User: The target is a CinA family protein from Cytophagales: MFTSHTFTGCSSILWPSISAYFRGSVIAYDNDIKESLLGVNAETLAQHGAVSEITVREMAEGARARLGCDVALATSGIAGPGGGTPLKPVGTICIACATPAGTVSRQINIDRGRQTNIEYTAQAVLILLWQQLAGHQEAELLKV

The starting design is a 63-residue minibinder: QSEEEIERYLEALLELLKKGYKIAIVVSSEGDEEDSEEDAEYLAERLEKYFERMKEMYEERRQ

Co-folded model of the target and the binder:
Amino acid sequence: MFTSHTFTGCSSILWPSISAYFRGSVIAYDNDIKESLLGVNAETLAQHGAVSEITVREMAEGARARLGCDVALATSGIAGPGGGTPLKPVGTICIACATPAGTVSRQINIDRGRQTNIEYTAQAVLILLWQQLAGHQEAELLKV
Amino acid sequence: QSEEEIERYLEALLELLKKGYKIAIVVSSEGDEEDSEEDAEYLAERLEKYFERMKEMYEERRQ
């Protein structure tokens, strides 16, 4: 039974210059995929759930190692309208960025509707990537 | 926030990526089974479009 929709890291993603930067993406909505493909600990998922900073950190670290990348981004969240709980309401978003220097993660809580929550997730993880590559002290280096 | 602000972040990110970083992205979502799969696919699509936009910026600058 197919439970994975996208797995990349093959030559079909390679475009001239920019494709050297983007290795691929993994859609890991199924917890079995998080464990088997990304090496997320089963105890992490049991104890903290799929939407937690700990889970997204392990997802990012696993992707970086398994796909042979310099940097990996991970996201997990509850866009809604359903799926929230009192502890993790709709709009709970976790993101992580794994680099050779380490892994940073954040939780964001914002509920402006399903589609908007997903768009915020995409934007937030790209901003996290930018912050890690540039660093707070190196933000001025973006003036080129 | 705004599309203009996102465009500025993409330009800045592109300049950093020219250093030769290899990047992977992992997406996941929770909800009802059908919603979580659809949401993860939509999120992946949005991120891929941002990377495609950076590719367009890169190609425009070469021309």

Where does it sit?

Reply: The binder's strand, K22 to S28, pairs with target strands on both sides, around V26 and L73. Its first helix lies near target W130, and its second runs along the target helix from R114 to L126. All structures and outcomes here are computed, not measured, so real binding may differ. Each step is compared with the parent, the best design so far.

User: What does D39Q do?

Reply: Predicted binding is about unchanged. In the second helix, D39 forms a salt bridge with target R114. Glutamine instead hydrogen-bonds to the backbone of target G77 and A79, still touching I118. The new bonds may offset the lost charge pair. The parent stays.

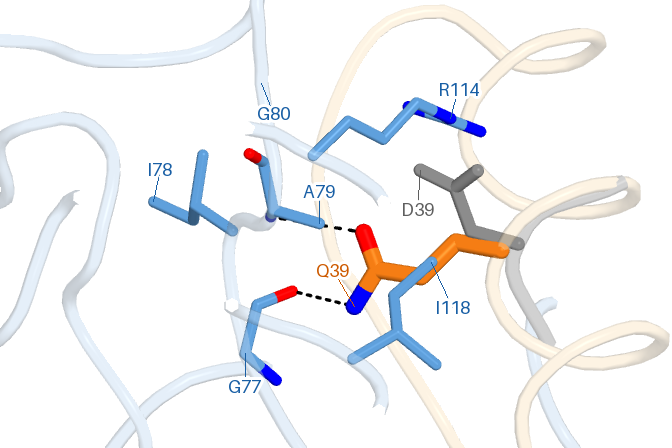
D39Q near target G77, A79 and R114, with the old side chain gray, the new one orange and target residues blue. The close-ups each come from a single predicted structure, whose polar contacts are dashed; the text follows the consensus of the predictions, so the two can differ.

User: And Y50H, further along that helix?

Reply: It is predicted to diminish binding, so tyrosine stays. Y50 lies against target E119, Q123 and L126 and hydrogen-bonds to the first two. Histidine keeps only L126, probably because it is too short to reach the polar partners.

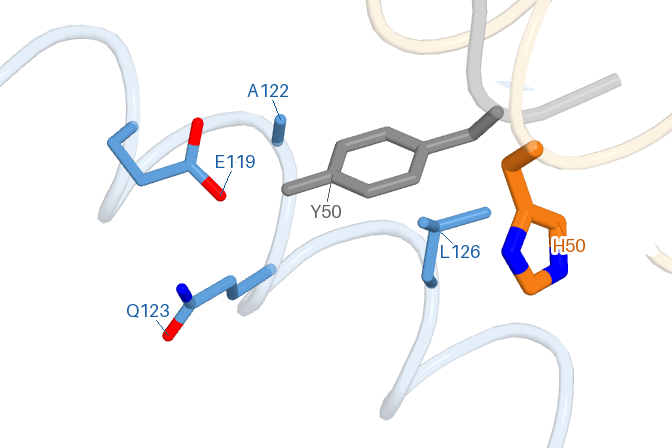
Y50H beside target E119, Q123 and L126.

User: What about E30K, in the loop after the strand?

Reply: The prediction barely moves, and the parent stands. E30 rests on target A50 and V51 and makes a backbone hydrogen bond with G77. Lysine gives these up for the backbone of target G83, apparently an even exchange.

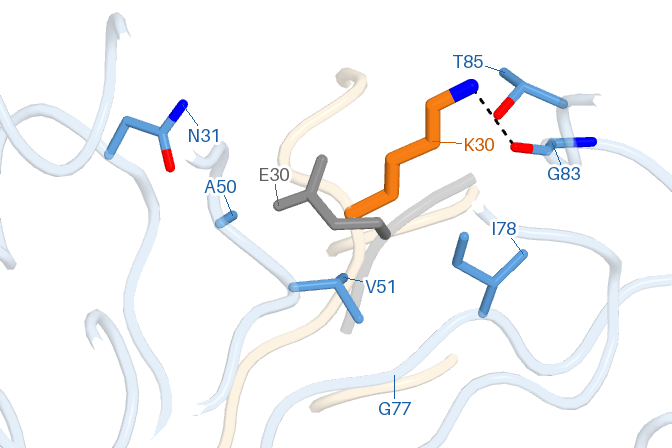
E30K among target A50, V51, G77 and G83.

User: How do I6T, E15D and E52K fare together?

Reply: They are predicted to diminish binding and are dropped. In the first helix, I6 leans on target Q123, which the smaller threonine only grazes. Position 15 has no lasting contact either way, and position 52 loses a faint one with target W15. Poorer packing could contribute, but no single substitution can be blamed.

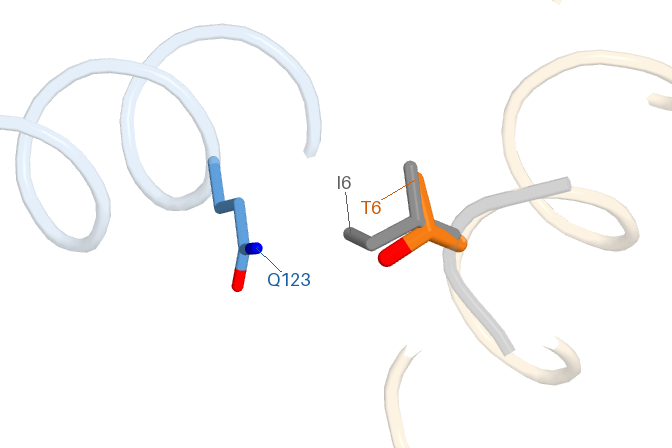
I6T next to target Q123.

User: What happens with E38N?

Reply: Binding is predicted to hold level, leaving the parent in place. E38, in the second helix, forms a salt bridge with target R114, whereas neutral asparagine finds no stable partner. Binder D35 and D39 also pair with that arginine, which may make this bridge dispensable.

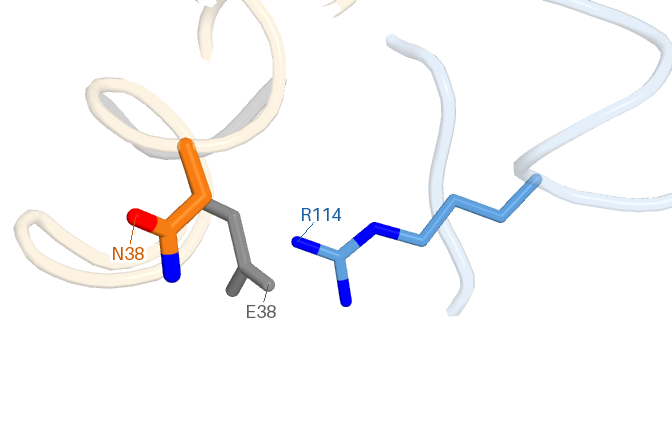
E38N beside target R114.

User: And L13I, L17V and R46K?

Reply: This combination is predicted to diminish binding and is set aside. In the first helix, position 13 shifts from target L129 and W130 to L126, L129 and L133, while position 17 still meets target Y21. In the second, lysine loses arginine's salt bridge with target E119. That is a plausible cost, though it is not isolated.

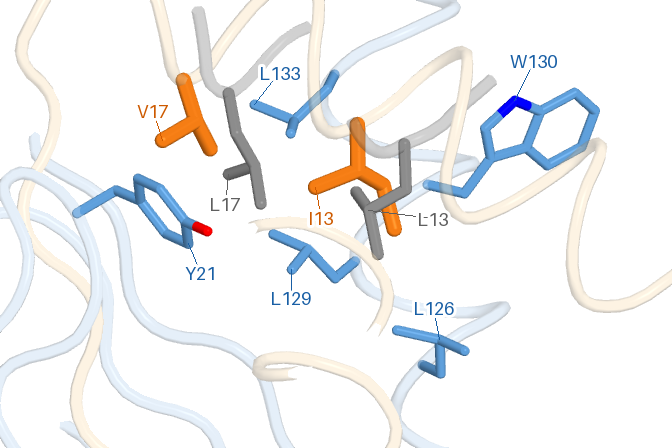
L13I and L17V near target Y21, L126, L129, W130 and L133.

User: What does E30T do?

Reply: Predicted binding diminishes, so glutamate remains. Threonine keeps target V51 and the backbone bond with G77 but loses A50. Lysine loses all of these without penalty, so the contacts do not explain this result.

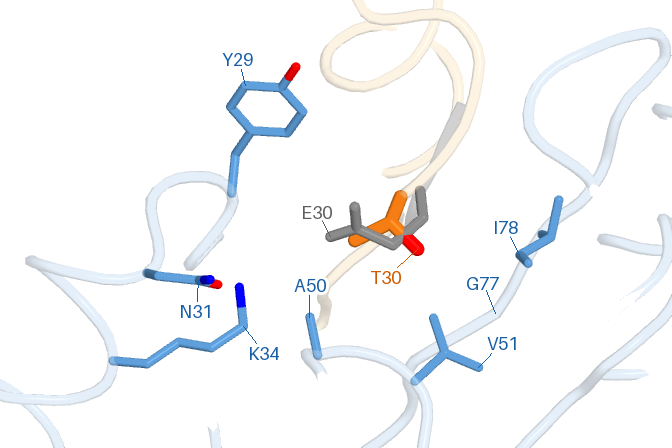
E30T among target A50, V51 and G77.

User: What about Q1M, L16I and E52R?

Reply: They leave predicted binding much the same and are not kept. At the binder's tip, methionine settles against target Q123, which glutamine only brushes. Isoleucine covers target L133 and A134 as leucine does, and arginine loses position 52's faint contact with target W15.

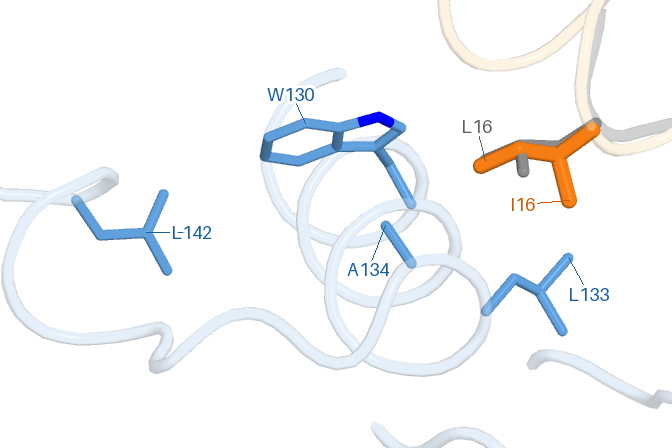
L16I beside target L133 and A134.

User: How about I25L, L47W and K55M?

Reply: The three are predicted to diminish binding sharply and are discarded. On the strand, L25 retains isoleucine's backbone pairing and contacts with target F22 and L73. In the second helix, L47 sits on target A122, V125 and L126, and tryptophan extends to F22 and L73 too. Position 55 moves from target W15 and I18 to Y21. The large ring may crowd the interface, but its share is unknown.

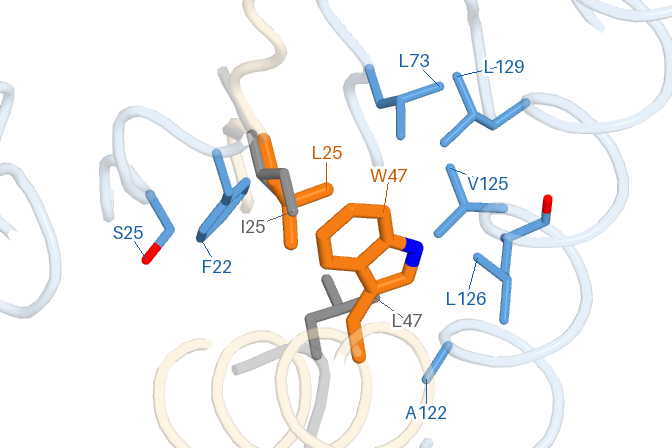
I25L and L47W among target F22, L73, A122, V125 and L126.

User: And K22M, D39Y and L47W?

Reply: A large loss of binding is predicted, so the parent stays. On the strand, methionine removes a positive charge near target R23 and preserves the backbone bonds. Y39 trades the bridge to target R114 for packing on G77 and A79. W47 reaches target T75 and leaves L126. Both sets containing L47W fare badly, which casts suspicion on it without isolating it.

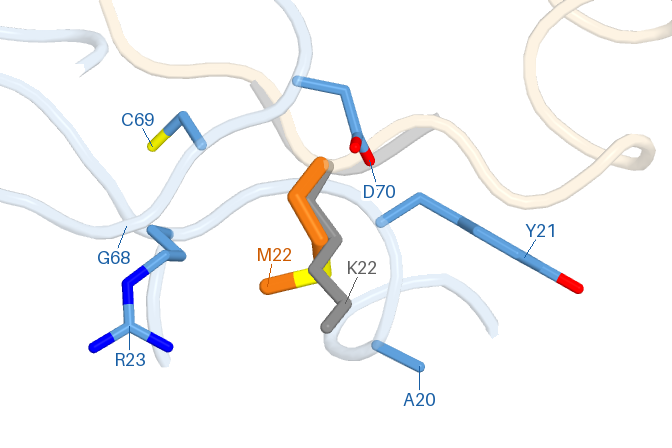
K22M near target R23, C69 and D70.

User: What does S29M do?

Reply: It is predicted to boost binding and becomes the parent. Just past the strand, serine hydrogen-bonds to the backbone of target G77. Methionine instead lies across G77 and A79. These small residues leave room for a long nonpolar side chain, and covering them plausibly outweighs the lost bond.

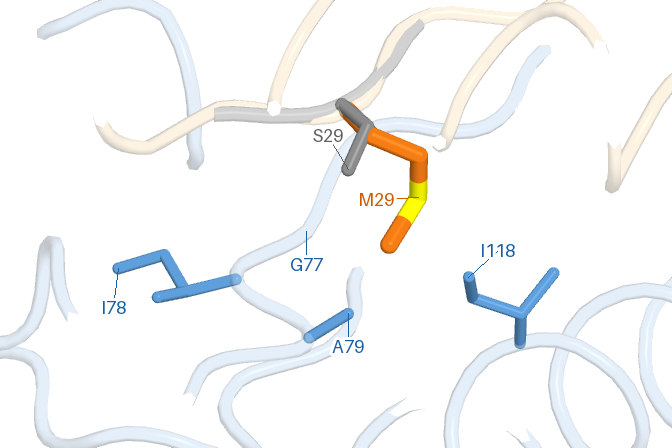
S29M beside target G77 and A79.

User: And S28D next door?

Reply: No real change in binding is predicted, so serine stays. S28 hydrogen-bonds to target K34 and the backbone of A28. Aspartate forms a salt bridge with K34 and a hydrogen bond to target S76, but loses the bond to A28. The cost of stripping water from a charge may cancel the gain.

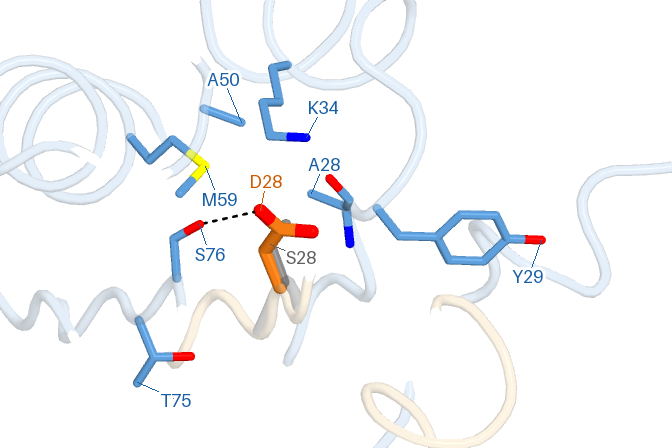
S28D among target A28, K34 and S76.

User: What about E5N, L16A and I25V?

Reply: Together they are predicted to boost binding, and all join M29 in the new parent. N5 grazes target Q123 and I127, where glutamate has no lasting contact. A16 gives up leucine's packing around target W130, L133 and A134, while binder R8 and E11 gain contacts with W130. V25, well suited to a strand, keeps target L73 and, relative to this parent, adds F22 and a backbone bond with G24. The first helix may be reseating, but credit cannot be divided.

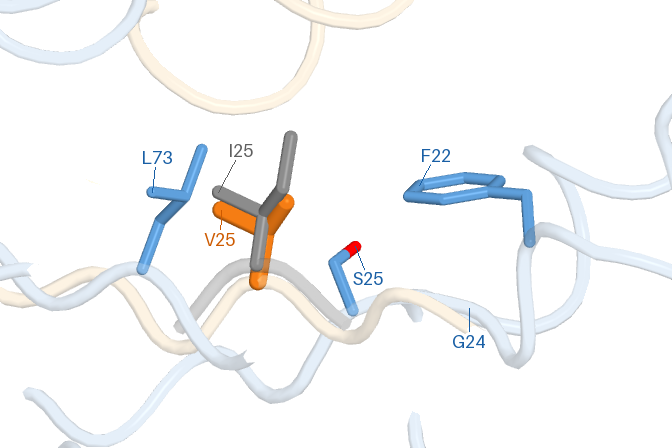
I25V near target F22, G24 and L73.

User: How do I23L, D32E and K55F fare?

Reply: Predicted binding diminishes greatly, and none is kept. On the strand, L23 retains isoleucine's backbone pairing and contact with target V71, adding F22 and L129. In the loop, E32 loses a faint touch on target G83. F55 lands on target I18 and Y21, where lysine only skims P16. Binder E11 and E15 lose packing around target W130 and A134, so the added contacts may displace the first helix.

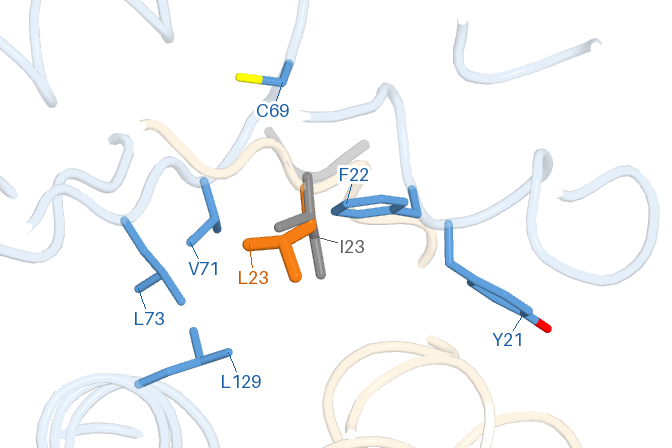
I23L among target F22, V71 and L129.

User: What happens with L43V?

Reply: It is predicted to diminish binding severely, so leucine stays. From the second helix, L43 reaches target T75, I118, T121 and A122. The shorter valine loses T75, and the first helix's contacts with target W130 rearrange. Valine probably underfills this pocket, and it also favors helices less.

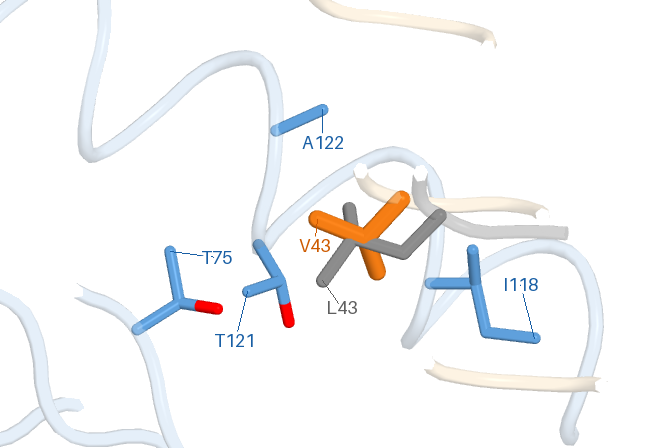
L43V among target T75, I118, T121 and A122.

User: And I23L alone?

Reply: It is predicted to diminish binding, so isoleucine remains. Leucine keeps the backbone bonds and target V71 and adds L129, so lost contacts are not the explanation. Isoleucine's branching near the backbone may suit the strand better. The drop is milder than with D32E and K55F included, suggesting that one or both add a cost.

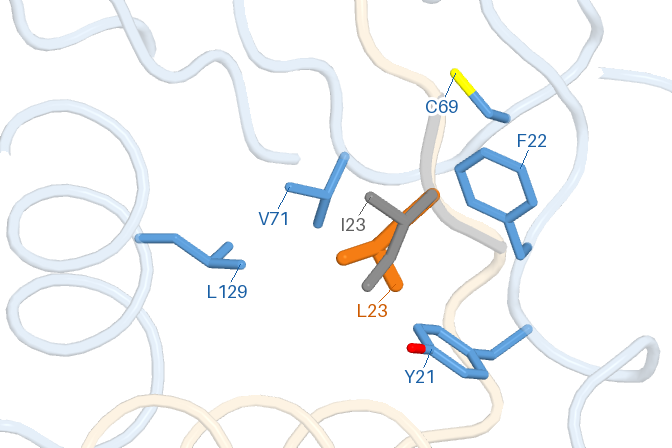
I23L beside target Y21, V71 and L129.

User: Which design is best overall?

Reply: The one carrying E5N, L16A, I25V and S29M, predicted to bind far better than the start, with a confidently modelled interface: QSEENIERYLEALLEALKKGYKIAVVVSMEGDEEDSEEDAEYLAERLEKYFERMKEMYEERRQ

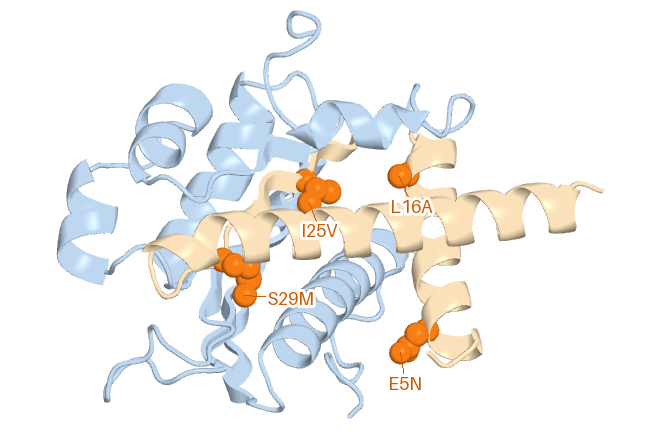
The final complex, with the target pale blue, the binder pale orange and side chains that differ from the start as orange spheres.

User: What does this target want from a binder?

Reply: The predictions favor a strand at binder positions 22 to 28 that pairs with the target backbone on both sides, with isoleucine at 23 and, less certainly, valine at 25. They favor methionine at 29 over target G77 and A79, leucine at 43 reaching target T75, and tyrosine at 50 bonding to target E119 and Q123. The best design also covers target W130 with its first helix. Individual salt bridges from 38 or 39 to target R114 appear replaceable.

The predictions argue against shortening the side chains at 43 or 50, leucine at 23, threonine at 30 and, tentatively, tryptophan at 47. Extra contacts alone do not reliably boost predicted binding.